The target was acylphosphatase from Drosophila, a small enzyme that hydrolyzes acyl phosphates. Its binding site was a mostly helical surface on which nonpolar side chains lie among charged ones.

Target sequence: MASVFACEFEVFGKVQGVYFRRHAEIKAKTLGLRGWCMNTASGTVRGYIEGPRVEVNLMKEWLKTTGSPSSNVQKAVFSTDHEKRDYAFKNFQILPDMHKDSHHQHHHRNQHHHQQTSHREKTKRH

Starting binder, a 64-residue minibinder: SPAERYRANAQEFERNFAKVIKTYMSGKSEGQKQREMAGYQAKQQVLLKKLRKLAAEMEALAAQ

Backbone model:
Amino acid sequence: MASVFACEFEVFGKVQGVYFRRHAEIKAKTLGLRGWCMNTASGTVRGYIEGPRVEVNLMKEWLKTTGSPSSNVQKAVFSTDHEKRDYAFKNFQILPDMHKDSHHQHHHRNQHHHQQTSHREKTKRH
Amino acid sequence: SPAERYRANAQEFERNFAKVIKTYMSGKSEGQKQREMAGYQAKQQVLLKKLRKLAAEMEALAAQ
């Protein structure tokens, strides 16, 4: 049986708002890779890929050196590859964005005060 | 060297993949996309076969 290789990744640079995740999704699906990716609050793209060794390595190289046409990859960090018997995922998905840092705020920030103690009392607001 | 040949074929794979994604994201009909994709996908499989063979060569050398 063929082994499944997997790793996590994080890509740094101009990688949000440039269709990076969409290109990653298409490439992963075309290569038969499974996993996920998402935008982080830090401005990076994180994810997980699993599949055959050569295809995983092709994806890693693209994440590290190329990215989407409008992106500018500064670096990519990968976990150590690990070998598995079976896939953990059924497909490749773009996941919802990670929650933003508590100090960042949409306009009119600071008022929602947001104050993160949103248990019983403050949660009455949206 | 096998590493140089691997790199060259990987670059060709990426050039071919750029055509795959351009076609996928185009506004062409599904039938037209399928026809154009068939050629690019066939080339993709040829290149993957070469890359797998070169990867095996490099693994064998590293195990010496």
């Amino acid at each position: 049986m063929a082994s499944v290789f997997a790793c996590e990744f994080e890509v740094f640079g101009k990688v949000q708002g440039v269709y990076f995740r969409r290109h990653a999704e298409i490439k992963a699906k075309t290569l038969g890779l499974r996993g996920w990716c998402m935008n982080t609050a830090s401005g990076t793209v994180r994810g997980y890929i699993e599949g055959p060794r050569v295809e995983v390595n092709l994806m890693k190289e693209w994440l590290k050196t190329t990215g989407s046409p409008s992106s500018n990859v500064q670096k990519a960090v990968f976990s150590t590859d690990h070998e598995k018997r079976d896939y953990a995922f059924k497909n490749f998905q773009i996941l919802p964005d990670m929650h933003k840092d508590s100090h960042h705020q949409h306009h009119h920030r600071n008022q929602h005060h947001h104050q993160q103690t949103s248990h019983r009392e403050k949660t009455k607001r949206h | 060297s096998p590493a140089e040949r691997y790199r060259a074929n990987a670059q060709e794979f990426e050039r071919n993949f750029a055509k795959v994604i351009k076609t996928y994201m185009s506004g062409k009909s599904e039938g037209q996309k399928q026809r154009e994709m068939a050629g690019y996908q066939a080339k993709q499989q040829v290149l993957l076969k070469k890359l797998r063979k070169l990867a095996a060569e490099m693994e064998a050398l590293a195990a010496q």

All structures and outcomes were computed, and none was checked by experiment. In the starting model, binder helix 1 laid F13, F17, I21, Y24 and M25 across a patch formed by target H23, I26, K27, T30, L31 and L58, while binder E14 paired with target K27. Binder helix 2 met target R53, V54, E55 and L58. Each mutant was built on the running best and compared with it, and all substitutions refer to the binder.

The first mutant, L48A+R52E+E59P, altered helix 2, where L48 packed against target E55, R52 lay against target V54 and formed a salt bridge with E55, and E59 paired with target R53. It was predicted to destabilize the complex greatly, and no reliable binding pose emerged. Lost packing, a like charge facing target E55 and a helix-breaking proline could each have contributed.

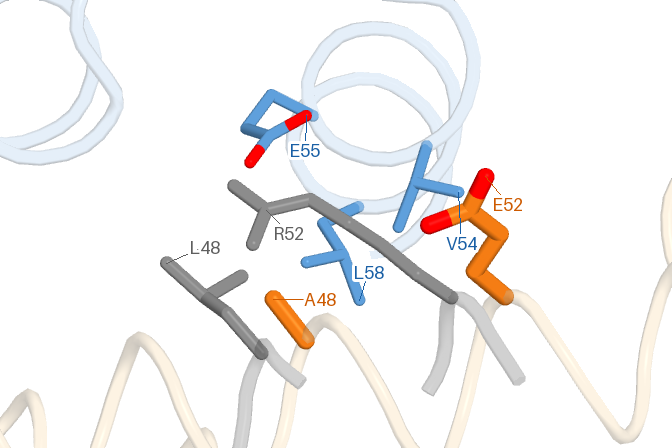
L48A and R52E near target V54, E55 and L58, with old side chains in gray, new ones in orange and target residues in blue. In every panel, a dashed line is a polar contact in that particular model; the text counts only contacts that most of the models share.

F17R+R52Q replaced the ring resting on target I26, K27 and T30, along with the arginine paired with target E55. The combination was computed to be strongly unfavorable, leaving the binder's placement uncertain. Arginine probably suited the nonpolar patch poorly, particularly beside target K27, and neutral glutamine could not form a salt bridge.

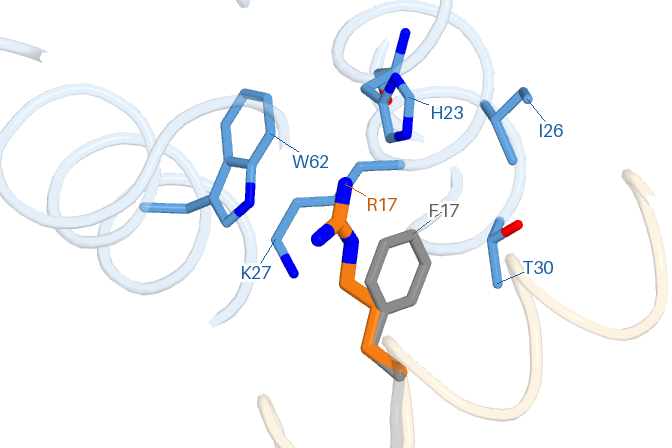
F17R, overlaid on the earlier pose, near target H23, I26, K27, T30 and W62.

Y24D exchanged a helix 1 tyrosine that packed on target I26 for a short, acidic residue. It was predicted to destabilize the complex. No pose could be assigned with confidence, possibly because the ring's cover over target I26 had been removed.

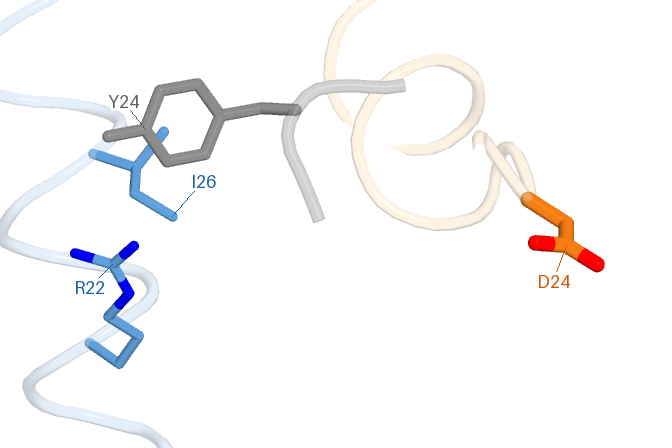
Y24D, overlaid on the earlier pose, near target R22 and I26.

R7Q removed a charge from a helix 1 position with no persistent target contact. Its computed effect was essentially neutral, and the starting design remained the running best. The glutamine also stayed clear of the target, consistent with a tolerant position outside the interface.

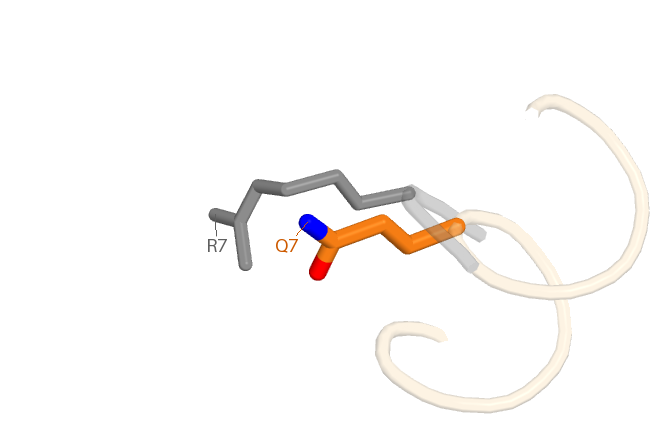
R7Q, with no target residue close enough to be drawn.

In T23V, a helix 1 threonine without a steady target contact had its hydroxyl replaced by a methyl group. This substitution was computed to be favorable and was carried forward. Valine made no steady contact either, so the interface did not explain the gain, though an effect on the binder's own packing was possible.

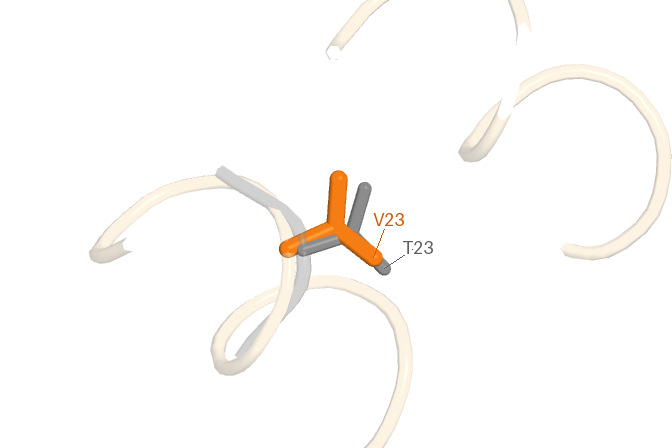
T23V, with no target residue near enough to be shown.

Y24D was next made in the V23 background, again replacing the ring on target I26. The result was computed to be unfavorable. This time a pose was defined, in which D24 formed a salt bridge with target R22 and still touched I26. Binder M25 gained packing on target Y19, while binder L48 lost its contact with target E55. The new ion pair apparently did not make up for the packing given up.

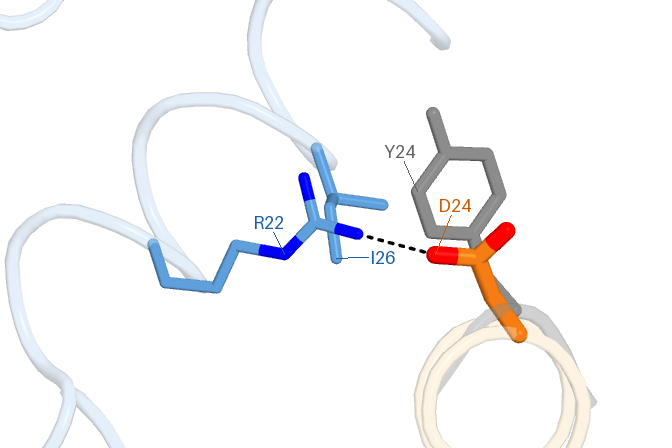
Y24D beside target R22 and I26.

S1N+Y24D combined the same replacement of the tyrosine on target I26 with a change at the binder's N-terminal serine, which had no lasting target contact. A large destabilization of the complex was predicted, with no dependable pose. The contacts offered no explanation for why this mutant fared worse than Y24D alone.

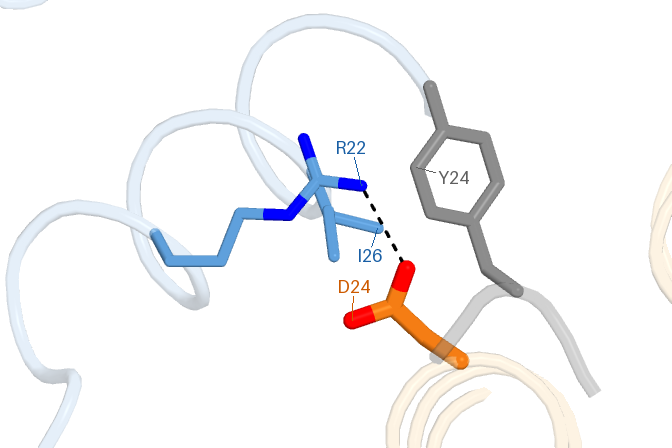
Y24D from the S1N+Y24D mutant, with target R22 and I26.

N16Y+Y24D instead paired the change at target I26 with replacement of a helix 1 asparagine that made no regular target contact. This mutant was predicted to stabilize the complex greatly and became the running best. D24 formed a salt bridge with target R22, hydrogen-bonded to H23 and packed on I26. Binder F17 now reached target W62, binder I21 reached target P69 in a loop, and binder Q41 hydrogen-bonded to target T30. Packing was lost between binder F13 and target L58, binder M25 and target I26, and binder R52 and target V54.

Because Y24D alone had been unfavorable in the same background, N16Y made the difference, although it was never tested without D24. Y16 itself made no steady target contact. It may have acted within the binder, settling the helices into an arrangement that let the aspartate engage target R22 and H23 together.

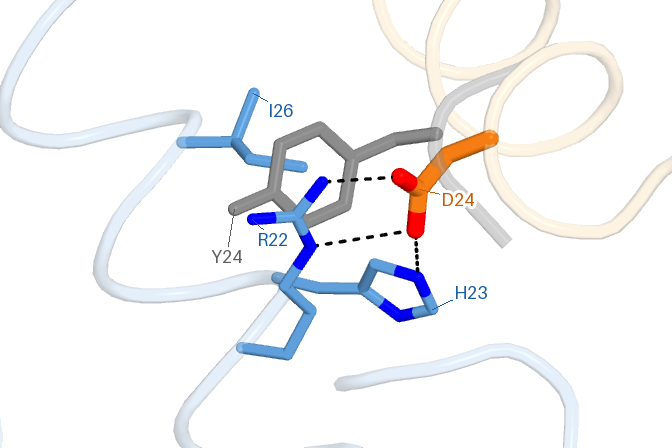
Y24D near target R22, H23 and I26, with the old binder overlaid on the new pose.

F13L+E59D shortened the side chain that packed on target L31 and the acid that now only grazed target R53. Together these were computed to be highly unfavorable. L13 lost target L31 and only brushed L58, and binder I21 left target P69, although D59 paired with target R53 and binder R52 regained target V54. The pattern suggested that a peripheral salt bridge could not replace nonpolar packing, but neither substitution was tested alone.

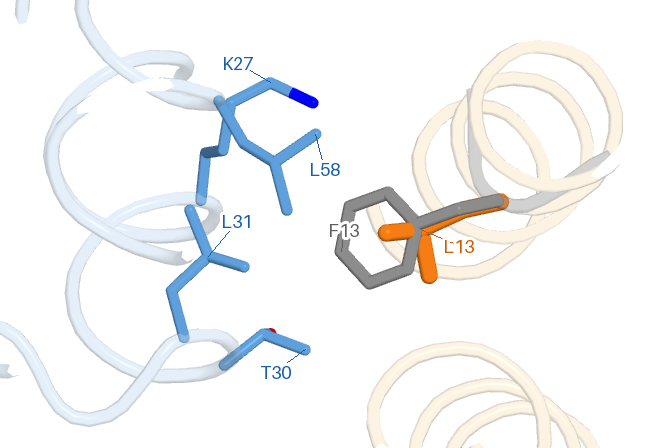
F13L among target K27, T30, L31 and L58.

D24W+M37E replaced the aspartate engaging target R22, H23 and I26, and a helix 2 methionine that also packed on I26. The mutant was predicted to destabilize the complex severely and gave no trustworthy pose. Tryptophan could not keep the salt bridge, and glutamate would have put a charge against a hydrophobic side chain, so either may have been responsible.

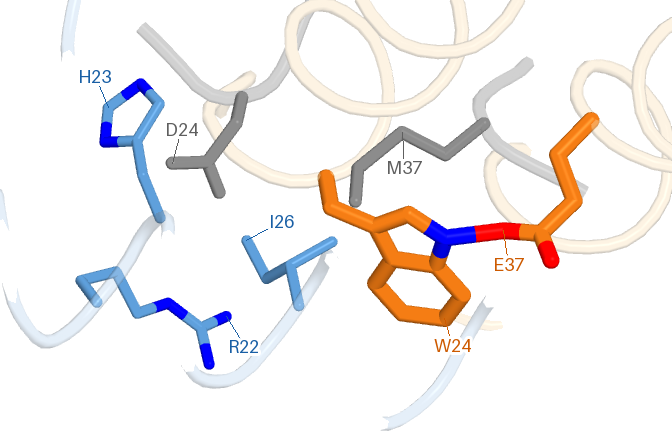
D24W and M37E near target R22, H23 and I26.

In Y6W+Q41L+L51M, the original Y6 lightly touched target V54, Q41 hydrogen-bonded to target T30, and L51 skimmed target V54 and L58. The set was computed to be very unfavorable, and its pose was unresolved. Leucine could not supply the hydrogen bond, while the other substitutions may have disturbed the fit around target V54.

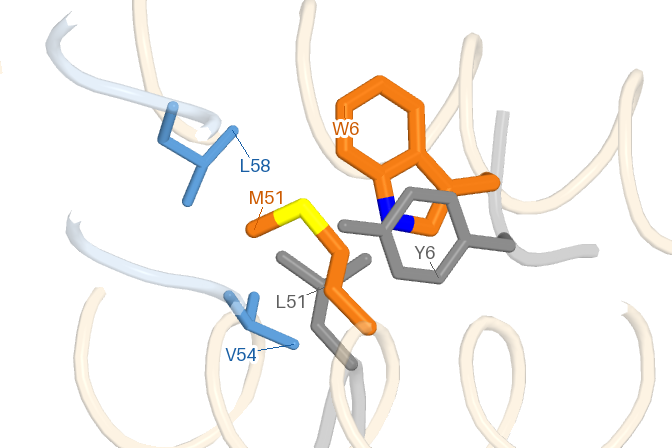
L51M and Y6W near target V54 and L58.

L51W+E59Y placed aromatic rings at two helix 2 positions, the first in marginal contact with target V54 and L58 and the second with target R53. Strong destabilization of the complex was predicted, without a credible pose. Light contact did not necessarily mean spare room, and tryptophan may have been too bulky at position 51.

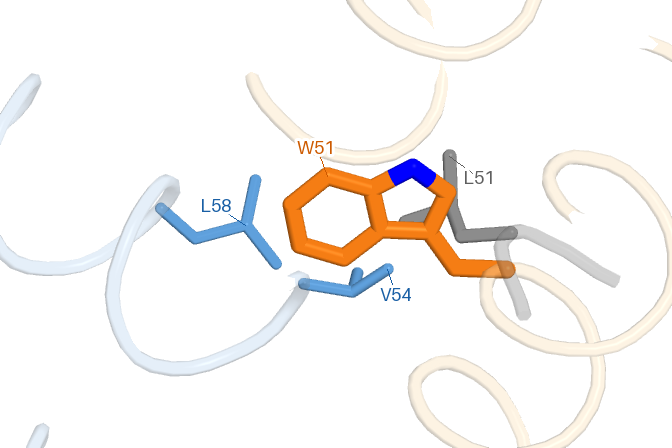
L51W, overlaid on the earlier pose, near target V54 and L58.

E14P+I21T+L51I changed the glutamate paired with target K27, the isoleucine on target H23 and P69, and the leucine near target V54 and L58. This was computed to be markedly unfavorable, and the binder could not be placed reliably. Proline would both remove the salt bridge and strain helix 1, and threonine offers less nonpolar surface, but their shares could not be separated.

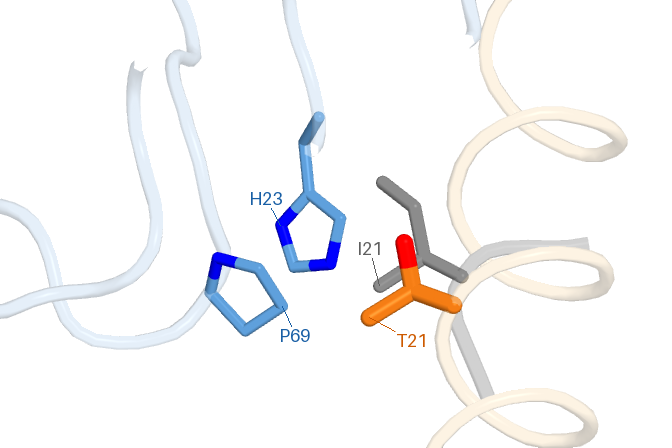
I21T, overlaid on the earlier pose, near target H23 and P69.

I21F+R52N enlarged the side chain on target H23 and P69 and shortened the one paired with target E55. The pair was predicted to destabilize the complex substantially, and no firm pose was found. A rigid ring may not have fitted where isoleucine did, and asparagine lacked the charge and reach of arginine.

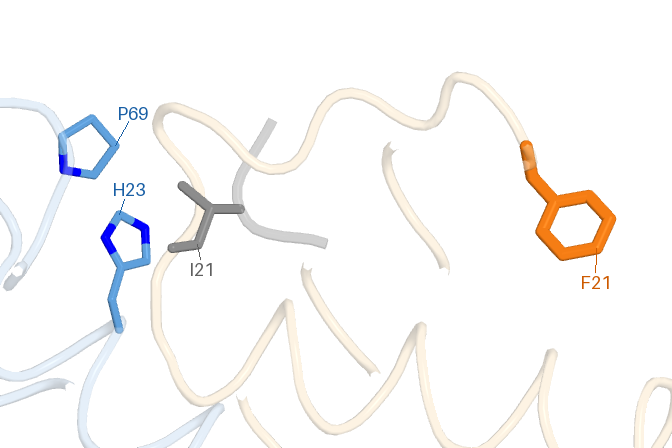
I21F, overlaid on the earlier pose, beside target H23 and P69.

Y6H+E59R involved residues with only glancing contacts, to target V54 and R53 respectively. The computed outcome was highly unfavorable, with no well-defined pose. Repulsion between binder R59 and target R53 was plausible, but such slight contacts did not readily account for so large a loss.

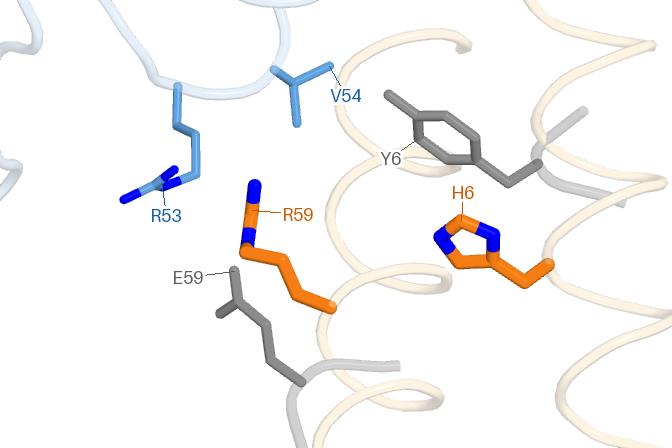
E59R and Y6H, overlaid on the earlier pose, near target R53 and V54.

F17P alone replaced the ring that packed on target I26, K27 and W62. It was predicted to destabilize the complex greatly, and the pose became uncertain. Proline probably acted in two ways, by removing central packing and by interrupting the backbone hydrogen bonds of helix 1.

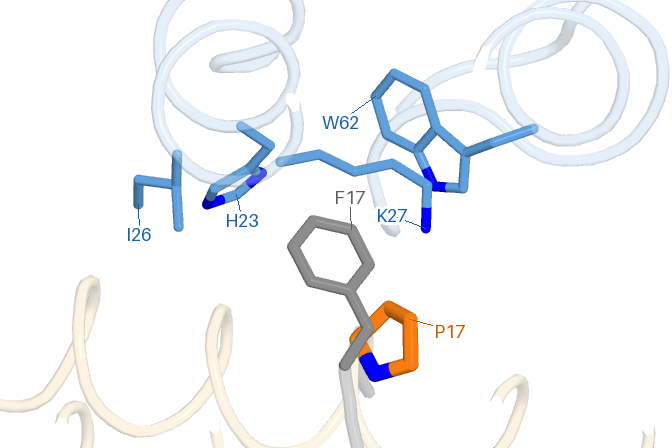
F17P, overlaid on the earlier pose, among target H23, I26, K27 and W62.

V20A+Q44W trimmed a helix 1 valine that just reached target I26 and enlarged a helix 2 glutamine that packed on target T30. The mutant was computed to be strongly unfavorable. A20 no longer held any target contact, while W44 still packed on target T30 and binder R52 regained target V54. However, binder F17, I21 and Q41 lost their respective contacts with target W62, P69 and T30. The bulky indole, the smaller alanine or both had likely shifted the binder.

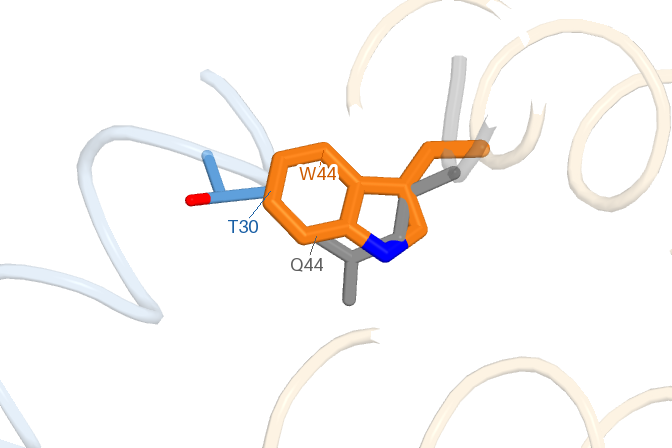
Q44W beside target T30.

F17I+V20F+Q44K altered the ring on target I26, K27 and W62, the valine at the edge of target I26, and the glutamine on target T30. It was predicted to destabilize the complex severely, with no convincing pose. A ring at position 20 evidently did not rescue this combination, in which the shorter isoleucine and the charged lysine could both have been costly.

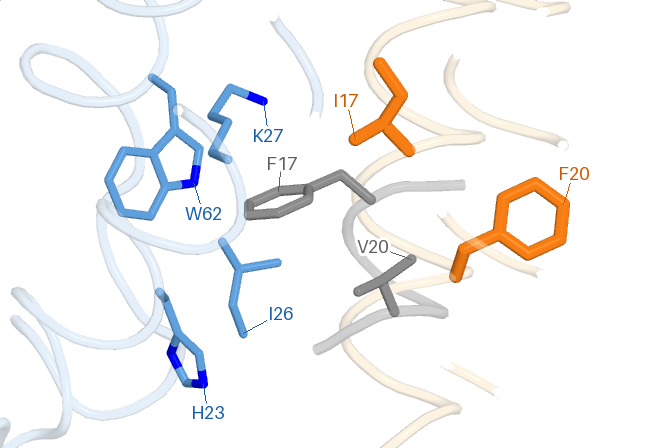
F17I and V20F, overlaid on the earlier pose, near target H23, I26, K27 and W62.

P2V+R7Q+Q44L changed two helix 1 residues without steady target contacts, together with the glutamine on target T30. These substitutions were computed to be favorable and were retained. L44 packed on target T30, and binder Q41 added packing there to its hydrogen bond, while V2 and Q7 stayed off the target. Leucine plausibly suited the threonine's methyl group without tryptophan's bulk or lysine's charge. R7Q had earlier been neutral, but a contribution from P2V could not be excluded.

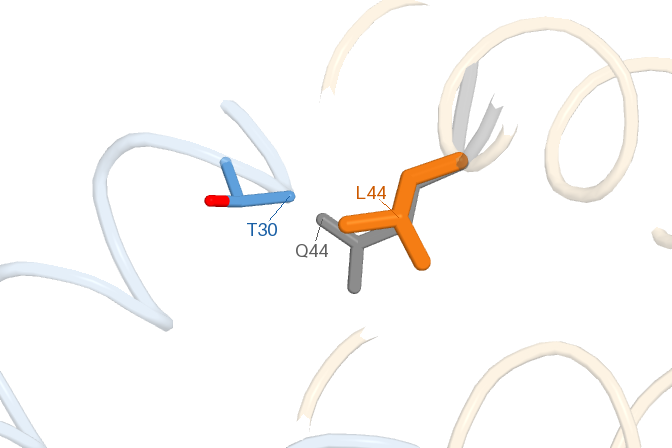
Q44L beside target T30.

This mutant was the best overall, carrying P2V+R7Q+N16Y+T23V+Y24D+Q44L. It was predicted to stabilize the complex greatly relative to the start, and its interface was modelled with confidence.

Final binder sequence: SVAERYQANAQEFERYFAKVIKVDMSGKSEGQKQREMAGYQAKLQVLLKKLRKLAAEMEALAAQ

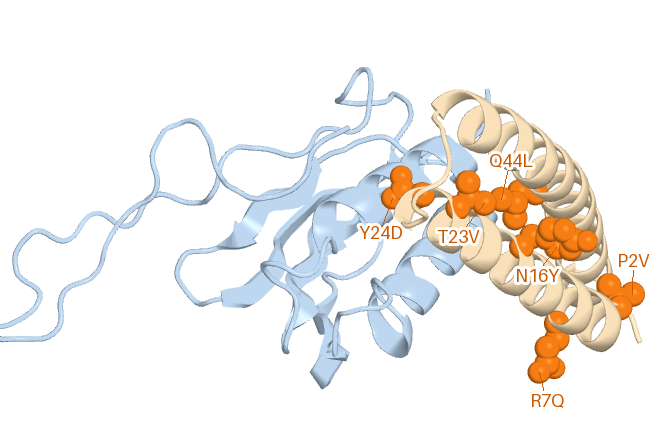
The whole final complex, with the target in pale blue, the binder in pale orange and side chains that differ from the start as orange spheres.

Overall, the predictions favored a nonpolar face on binder helix 1, with aromatic F13 on target L31, aromatic F17 on target I26, K27 and W62, and aliphatic I21 and M25 on target H23 and P69. On helix 2 they favored medium-sized nonpolar residues, with L44 on target T30, L48 on target L31 and E55, and L51 on target L58. Binder Q41 and Q45 supplied hydrogen bonds to target T30, the latter to its backbone. Complementary charges bordered this face: binder E14 with target K27, binder R52 with target E55, and binder D24 with target R22.

The aspartate was favored only alongside binder Y16, which, like V23, showed that positions outside the interface could matter. The predictions disfavored prolines within the contacting stretches of helix, loss of the rings at binder positions 13 and 17, bulky aromatics at 21, 44 and 51, and removal or reversal of the bordering charges in the final design. Most of these changes were tested only in combination, so their individual costs remained uncertain.